# Recognition of a CheW domain by a nanobody

The target was a CheW domain protein from Eubacteriales, of a family known for coupling bacterial chemotaxis receptors to their kinase. Its site consisted mostly of strands and loops, where a hydrophobic patch was accompanied by acidic and basic side chains.

Target sequence: MSTNQVIVFELGDIRYCVDILKTQEIMRMVEVTPVNEENDKAKGIINLRNELIPIINTAHLLRLSEQAESNETRIIVVESNKKKVGLIVDRVLEVGTYTLEEMEEMKAVASADTSFIRGIIKKKEHLWLMLNLDQIA

Starting nanobody (VHH): EVQLVESGGGLVQPGGSLRLSCAASGGDFGLTIVGWFRQAPGKEREFVAAIVVVFGLTAYADSVKGRFTISADNSKNTAYLQMNSLKPEDTAVYYCAKTRRSIWRDWGQGTLVTVSS

Modelled complex:
């Protein structure tokens, strides 16, 4: 039985989601230690309970315009394949649910620009773009 | 304020083709989702297709997959719906919609598509 629960968040004017079972925690922005290699799209690292976690500028990874940091900006710490990363998002909206009928998978998508999107969940009033955490972590 | 203007509706025979256009003004077209909905008389408005403009990713209702293709030209702030192999059950008023503040907020006035012999 696949889970149908997700964390729904925004980057700009588009809603995205990640599998709740792969989510470790949601935290406010903290000071991030910059790394020397800027072209891997990581903003830097943090030390979270003695574990070094890369912090990803999610908008930059998806080649989107970055929004200014605000009091709603969050880091979603996710884990896939035993690798943890923190995803910077503009705000977290809800824990959502979906049905398999609402889901349109993008498994056949081979473009490098869209490899980070697993599929689209078709809700009545909005769409959620589900991230492919295996390609991000 | 965003305005959406549909065009391209009309009368077409079963098996025929038609291309709808949706021109958007205002807002940032490239960072939005544009979609098509339709409403037949006596029925609820239903989702037809959407394109996530920045990514070029598309989604379709099961009833139109393989027959309809949505696309966008960001340089013209325009989305298109190519409708092939049209059936009488495709007869409806087709509405263009665009997201704003992450939900379907901007709607066109609709364009009538009639599929009949």
């Amino acid at each position: 039985m696949s889970t149908n629960q997700v964390i729904v968040f925004e980057l700009g004017d588009i809603r995205y989601c990640v599998d709740i079972l792969k989510t470790q925690e949601i935290m406010r922005m903290v000071e991030v230690t910059p790394v020397n290699e800027e072209n891997d799209k990581a903003k830097g690292i943090i030390n979270l309970r003695n574990e070094l976690i890369p912090i990803i500028n999610t908008a930059h990874l998806l080649r989107l315009s970055e929004q200014a940091e605000s009091n709603e900006t969050r880091i979603i710490v996710v884990e896939s394949n035993k690798k943890k990363v923190g995803l910077i998002v503009d705000r977290v909206l809800e824990v959502g649910t979906y049905t398999l009928e609402e889901m349109e998978e993008m498994k056949a998508v081979a473009s490098a620009d869209t490899s980070f999107i697993r599929g689209i969940i078709k809700k009545k009033e909005h769409l959620w773009l589900m991230l492919n955490l295996d390609q991000i972590a | 304020e965003v305005q959406l203007v549909e065009s391209g509706g009309g009368l077409v025979q079963p098996g025929g083709s038609l291309r709808l256009s949706c021109a958007a003004s205002g807002g940032d077209f490239g960072l939005t989702i544009v979609g098509w909905f339709r409403q037949a008389p006596g029925k609820e408005r239903e989702f037809v297709a959407a394109i996530v403009v920045v990514f070029g990713l598309t989604a379709y209702a099961d009833s139109v997959k393989g027959r309809f293709t949505i696309s966008a030209d960001n340089s013209k702030n325009t989305a298109y719906l190519q409708m092939n192999s049209l059936k009488p059950e495709d007869t409806a008023v087709y509405y263009c919609a665009k997201t704003r503040r992450s939900i379907w907020r901007d709607w066109g006035q609709g364009t009538l598509v009639t599929v009949s012999s």

Residues are numbered sequentially along each chain, not by an antibody scheme. All structures and binding outcomes described here were computed predictions, not experimental measurements.

At the outset, the binder's CDR2 loop covered the hydrophobic patch, including target Leu62, Leu64, Ile117 and Leu129. CDR3 met target Glu10, Asp13, Arg15, Glu125 and Leu127, while framework Lys65 formed a salt bridge with target Glu104. In each round, a script made replacements in the best binder so far, called the reference.

## Round 1: p.Phe55Ile

With p.Phe55Ile in CDR2, the design was far less likely to bind, by the model, than the start. Phe55 had rested against target Tyr16, Leu62, Leu64 and Leu129, but the variant could not be placed reliably. Isoleucine is also hydrophobic, so the reach or flat face of the ring probably mattered.

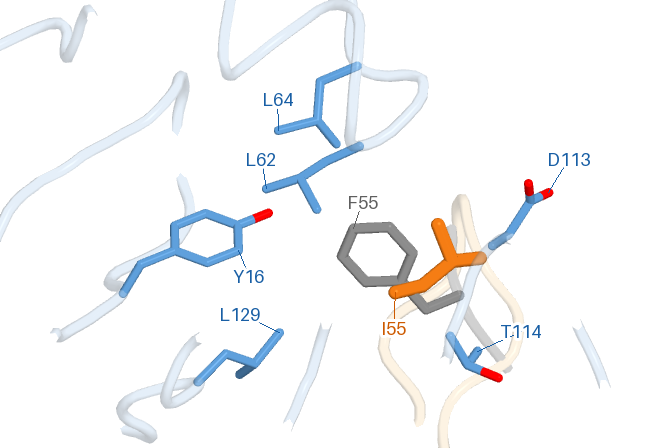
The p.Phe55Ile replacement, with the old side chain gray, the new one orange, and target residues including Tyr16, Leu62 and Leu129 blue. Here and below, any dashes link polar atoms that lie close in one sampled model; the description keeps to bonds found in a majority of the models.

## Round 2: p.Phe55Tyr

With p.Phe55Tyr, the modelled interface improved, and this design became the reference. The ring still lay against target Leu62 and Leu129, exchanged Leu64 for Ile117, and now made hydrogen bonds to target Tyr16 and the Leu62 backbone. Tyrosine apparently suited a hydrophobic surface with polar partners within reach of a hydroxyl. Among other shifts, binder Asp62 gained a salt bridge with target Lys122, while binder Val54 drew back from target Leu64.

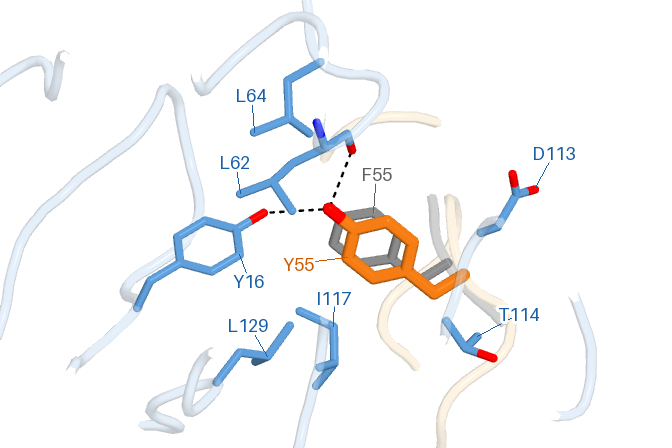
The p.Phe55Tyr replacement among target Tyr16, Leu62, Ile117 and Leu129.

## Round 3: p.Ser102Trp

The CDR3 replacement p.Ser102Trp made binding far less likely, by the model. Ser102 had hydrogen-bonded to target Glu10 and Arg15 while fitting against Asp13 and Ile14. No dependable complex emerged with tryptophan, which lacks the hydroxyl and was probably too bulky for this close polar contact.

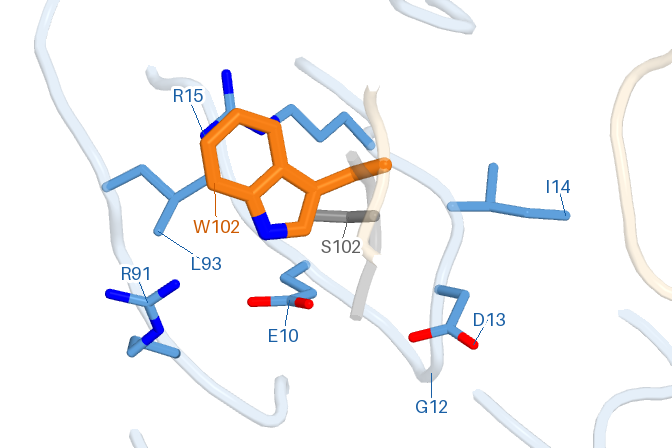
The p.Ser102Trp replacement beside target Glu10, Asp13, Ile14 and Arg15.

## Round 4: p.Tyr55Val, p.Thr58Lys and p.Arg100Lys

Combining p.Tyr55Val, p.Thr58Lys and p.Arg100Lys left the design much less likely to bind, by the model, and its position uncertain. Binder Thr58 and Arg100 had only grazed the target, whereas Tyr55 had supplied both packing and hydrogen bonds. Loss of the ring was a plausible cause, given round 1, but was not isolated here.

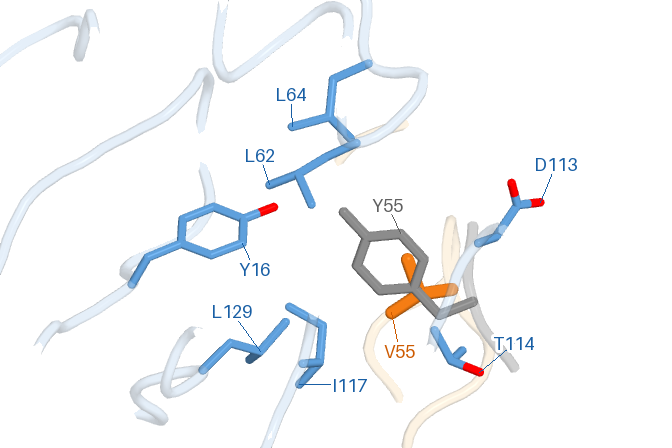
The p.Tyr55Val replacement with target Tyr16, Leu62, Ile117 and Leu129.

## Round 5: p.Leu57Tyr

The modelled interface deteriorated sharply with p.Leu57Tyr. Like the leucine, Tyr57 contacted target Met106, Thr114 and Ile117, and it added a hydrogen bond to the Thr114 backbone. However, binder Tyr55 lost contact with target Ile117, and binder Asp62 and Lys65 lost their salt bridges. Accommodating the larger ring may have cost more elsewhere than the new bond returned.

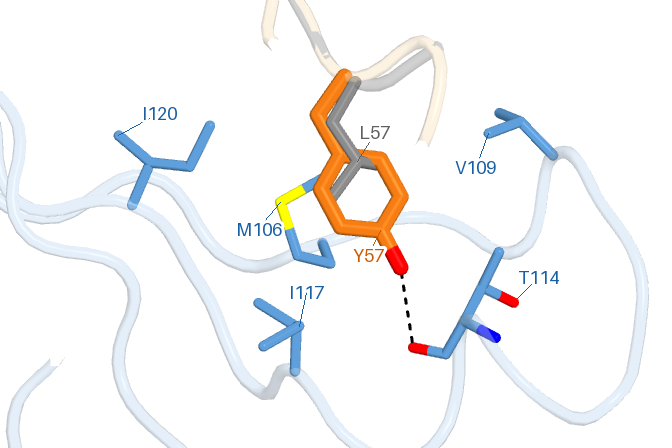
The p.Leu57Tyr replacement near target Met106, Thr114 and Ile117.

## Round 6: p.Val54Leu, p.Leu57Ile and p.Thr58Glu

Together, p.Val54Leu, p.Leu57Ile and p.Thr58Glu caused a large deterioration of the modelled interface. Leu54 reached target Arg63, Ile57 added target Ile120 to the leucine's partners, and Glu58 stayed peripheral, though near the similarly charged target Glu104. Meanwhile, CDR1 residues Leu31, Thr32 and Ile33 lost packing contacts. The damage could not be assigned to any one replacement.

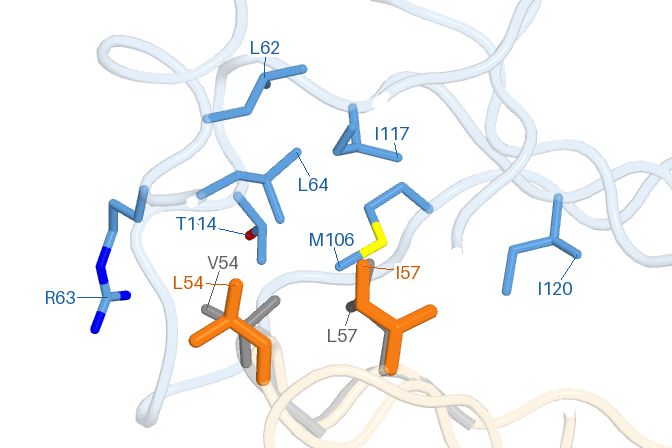
The p.Leu57Ile and p.Val54Leu replacements with target Arg63, Met106, Ile117 and Ile120.

## Round 7: p.Val54Tyr

After p.Val54Tyr, the design was far less likely to bind, by the model. Valine had only brushed target Arg63 and Leu64, while tyrosine lay against Arg63 and hydrogen-bonded to its backbone. Although some other contacts formed, binder Tyr55 lost its packing against target Leu62, and CDR1 lost contacts with target Asp13 and Ile14. The added bulk may have disturbed the seating of the neighbouring ring.

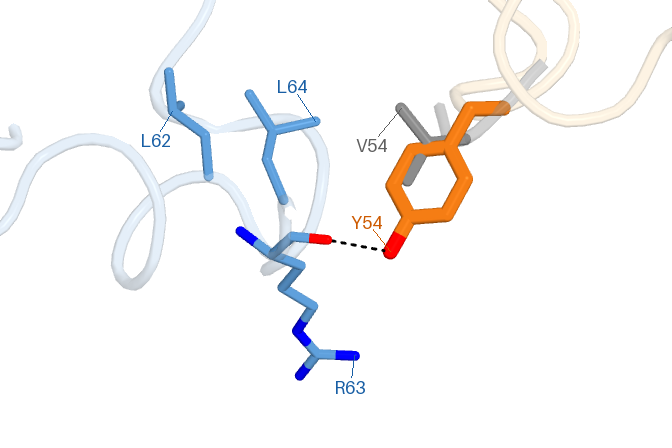
The p.Val54Tyr replacement alongside target Leu62, Arg63 and Leu64.

## Round 8: p.Thr99His

The modelled interface held about level with p.Thr99His, and the reference was retained. Thr99 had touched target Asp13 and hydrogen-bonded to its backbone. Histidine instead met target His126, as did binder Ile103, so the new contacts seemed roughly to offset those surrendered.

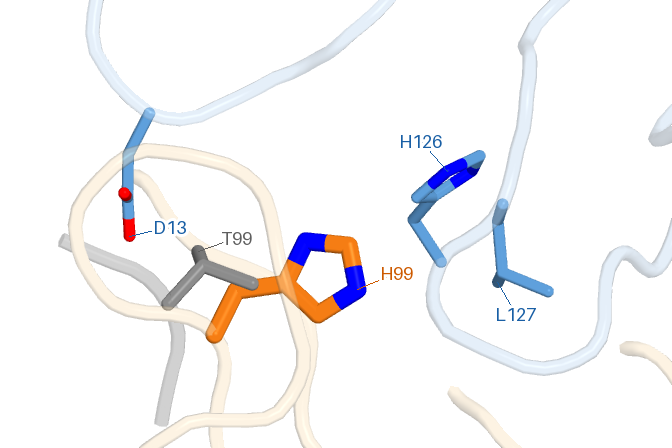
The p.Thr99His replacement with target Asp13, His126 and Leu127.

## Round 9: p.Leu31Gly, p.Ala50Leu and p.Ser102Tyr

By the model, binding became far less likely with p.Leu31Gly, p.Ala50Leu and p.Ser102Tyr. Leu31 had contacted target Leu64, and Ala50 had skimmed target Leu127, but the variant gave no trustworthy arrangement for comparison. An aromatic ring in place of binder Ser102 recalled round 3, although either accompanying replacement could also have contributed.

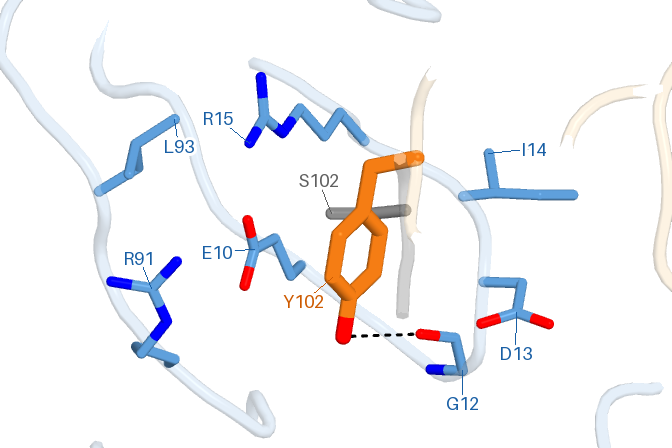
The p.Ser102Tyr replacement near target Glu10, Asp13 and Arg15.

## Round 10: p.Arg101Tyr

With p.Arg101Tyr, the modelled interface deteriorated. Arg101 had formed a salt bridge with target Glu10, despite lying near the positive target Arg91. Tyrosine preserved the backbone hydrogen bond to target Asp13 but removed both charge interactions. The lost attraction may have outweighed any relief from repulsion, though contacts also shifted elsewhere.

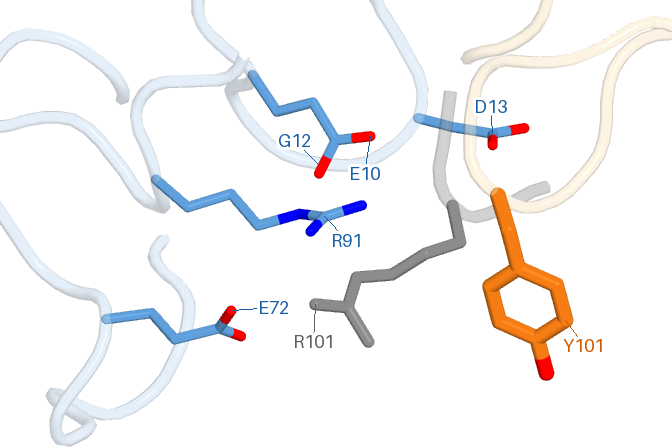
The p.Arg101Tyr replacement among target Glu10, Asp13 and Arg91.

## Round 11: p.Tyr55Asn, p.Thr99Asn and p.Ser102Thr

A design carrying p.Tyr55Asn, p.Thr99Asn and p.Ser102Thr was much less likely to bind, by the model. Each original side chain had hydrogen-bonded to the target, and each new one could in principle do so, yet no convincing complex resulted. The missing ring at binder position 55 was a likely contributor, but the effects of the subtler CDR3 replacements could not be separated from it.

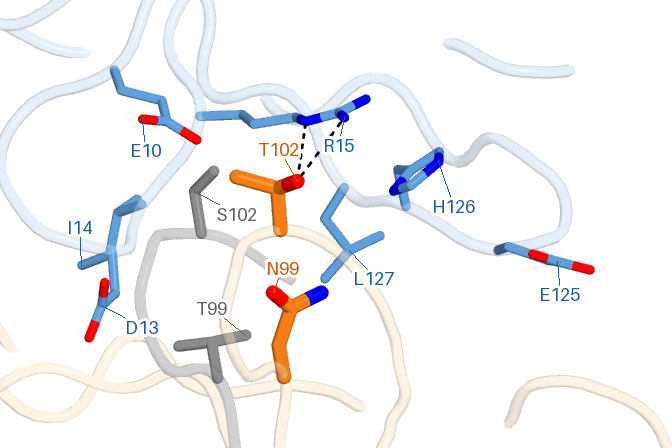
The p.Ser102Thr and p.Thr99Asn replacements with target Glu10, Asp13, Arg15 and His126.

## Round 12: p.Tyr55Arg

On its own, p.Tyr55Arg made binding far less likely, by the model. The tyrosine had fitted against target Leu62, Ile117 and Leu129, whereas the arginine variant had no reliable placement. Arginine offers length and hydrogen-bond donors, but its flexible, charged side chain was presumably a poor substitute for a ring in these surroundings.

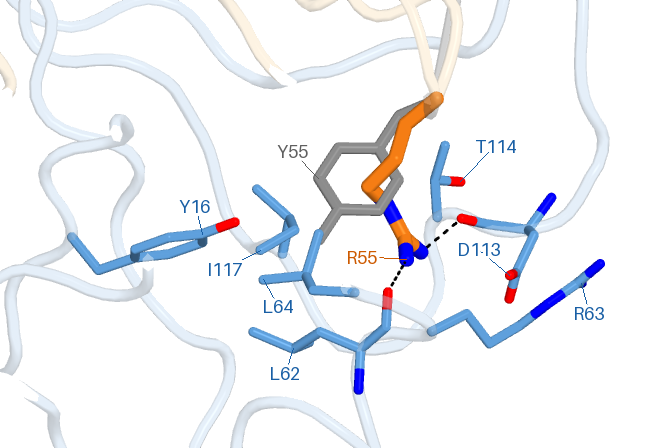
The p.Tyr55Arg replacement beside target Tyr16, Leu62, Arg63 and Ile117.

## Round 13: p.Val54Leu

Tested alone, p.Val54Leu made the modelled interface deteriorate, though less severely than the combination in round 6. Leucine, like valine, made only glancing contact around target Arg63 and Leu64. Backbone hydrogen bonds appeared elsewhere, but binder Leu31, Thr32 and Ile33 again lost packing. As with tyrosine, extra volume here seemed to shift the fit unhelpfully.

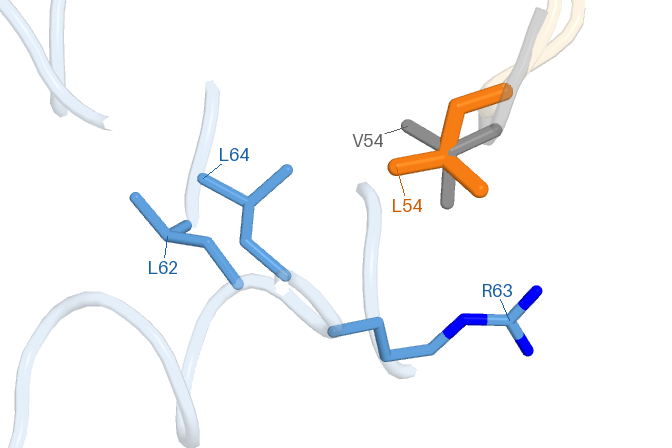
The p.Val54Leu replacement next to target Leu62, Arg63 and Leu64.

## Round 14: p.Ser102Arg

The p.Ser102Arg variant was far less likely to bind, by the model. Arginine might have paired with target Glu10, but the serine's other hydrogen-bond partner was the positive target Arg15, and no credible complex was obtained. Since tryptophan had fared similarly, excess size or loss of the hydroxyl was a simpler explanation than charge alone.

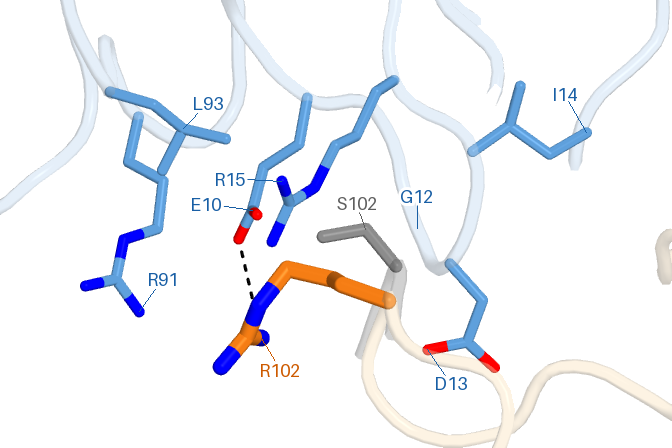
The p.Ser102Arg replacement with target Glu10, Arg15 and Arg91.

## Round 15: p.Phe29Ser

The CDR1 replacement p.Phe29Ser made the design more likely to bind, by the model, and joined Tyr55 in a new reference. Neither side chain at position 29 touched the target consistently, so direct contacts did not explain the result. The loop may have settled differently: binder Thr32 moved from target Asp13 to Ile14, while binder Leu31 and Ile33 lost contacts. In the framework, Phe47 gained packing against target Lys122, and the Tyr60 backbone bonded to target Glu104.

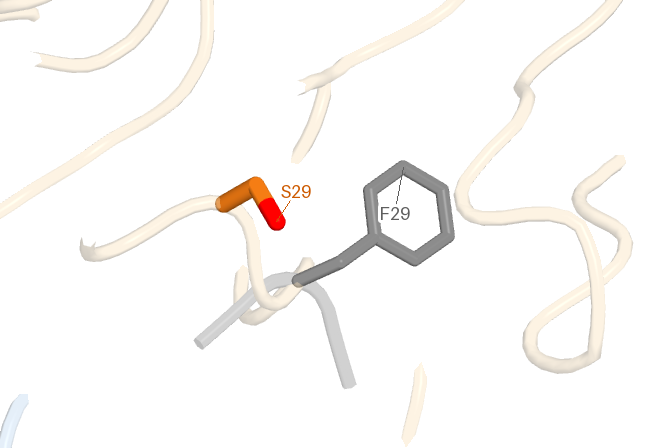
The p.Phe29Ser replacement, with the old binder laid onto the new pose and no target residue near enough to draw.

## Round 16: p.Gly30Thr, p.Thr32Ile and p.Ala59Leu

The modelled interface improved with p.Gly30Thr, p.Thr32Ile and p.Ala59Leu, and all three entered the reference. Leu59 kept the alanine's contacts with target Ile120 and Lys122 and extended to Glu104. Ile32 covered target Asp13 as well as Ile14, while binder position 30 still had no lasting contact.

Binder Val54 also regained target Leu64, although the binder's Tyr60 backbone lost its hydrogen bonds. Broader packing by the larger aliphatic side chains was a reasonable explanation, but no replacement could be credited individually.

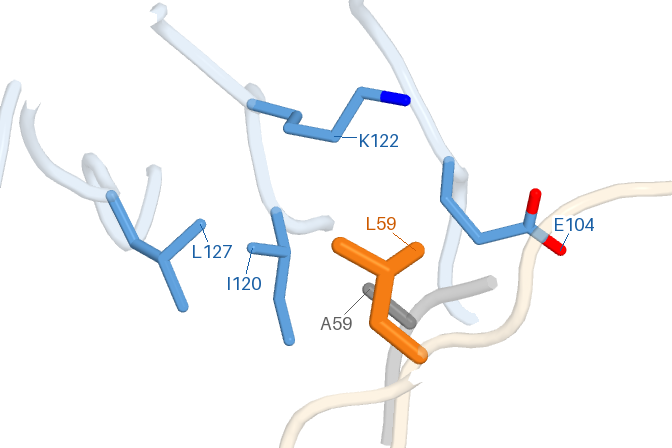
The p.Ala59Leu replacement among target Glu104, Ile120 and Lys122.

## Round 17: p.Val54Ser, p.Leu59Val and p.Trp104Tyr

With p.Val54Ser, p.Leu59Val and p.Trp104Tyr, the modelled interface deteriorated, leaving the reference in place. Ser54 gave up target Leu64, while Val59 kept the leucine's partners. Tyr104 retained the main-chain hydrogen bond with target Glu125 but leaned on target His126 instead of Leu127. Binder Tyr55 also lost packing against target Leu62. Reduced hydrophobic contact may have been responsible, though the individual shares were unknown.

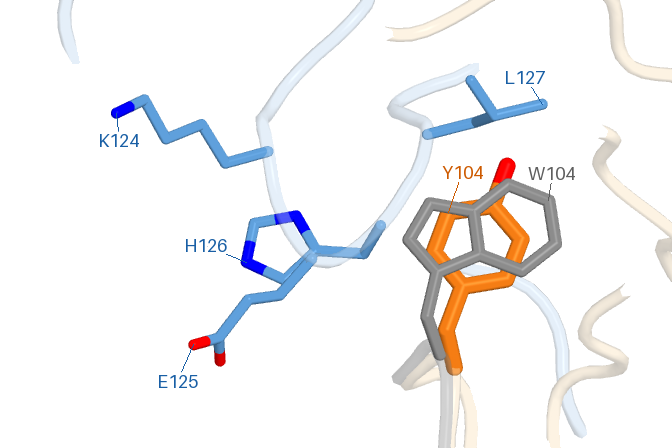
The p.Trp104Tyr replacement beside target Glu125, His126 and Leu127.

## What the predictions favored

The best design was that of round 16, carrying p.Phe29Ser, p.Gly30Thr, p.Thr32Ile, p.Phe55Tyr and p.Ala59Leu. Its interface was confidently predicted, and it was far more likely to bind, by the model, than the start.

Final sequence: EVQLVESGGGLVQPGGSLRLSCAASGGDSTLIIVGWFRQAPGKEREFVAAIVVVYGLTLYADSVKGRFTISADNSKNTAYLQMNSLKPEDTAVYYCAKTRRSIWRDWGQGTLVTVSS

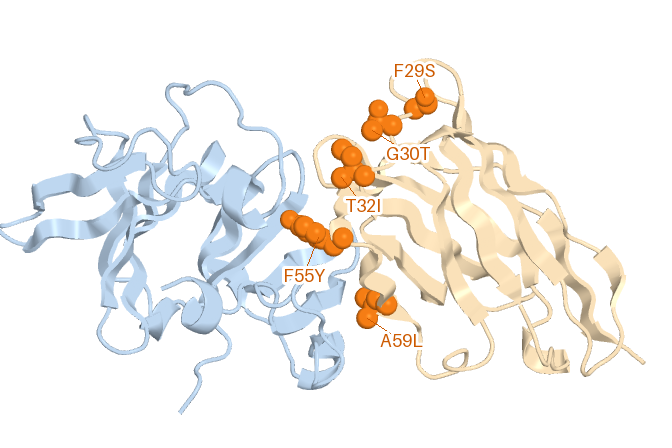
The whole final complex, with the target pale blue, the binder pale orange and side chains that differ from the start as orange spheres.

The predictions favored an aromatic ring at binder position 55, preferably tyrosine, which covered target Leu62, Phe116 and Leu129 while hydrogen-bonding to Tyr16 and the Leu62 backbone. Around it they favored aliphatic side chains: Val54 against target Leu64, Leu57 against target Thr114 and Ile117, and Leu59 against target Ile120. In CDR3, they preferred a small hydroxyl-bearing residue, Ser102, facing target Glu10 and Arg15, and arginine over tyrosine at binder position 101.

Binder Trp104 on target Glu125 and Leu127, and binder Ile32 on target Asp13 and Ile14, extended the interface, although these positions, like 59, were varied only in combinations. Binder Lys65, never replaced, supplied a positive partner for target Glu104. Away from the contact surface, serine was preferred to phenylalanine at binder position 29.

The changes to avoid, by the model, were removing the ring at binder position 55, placing a bulky residue at 102, and enlarging 54 or 57, even when the larger side chain offered a new hydrogen bond.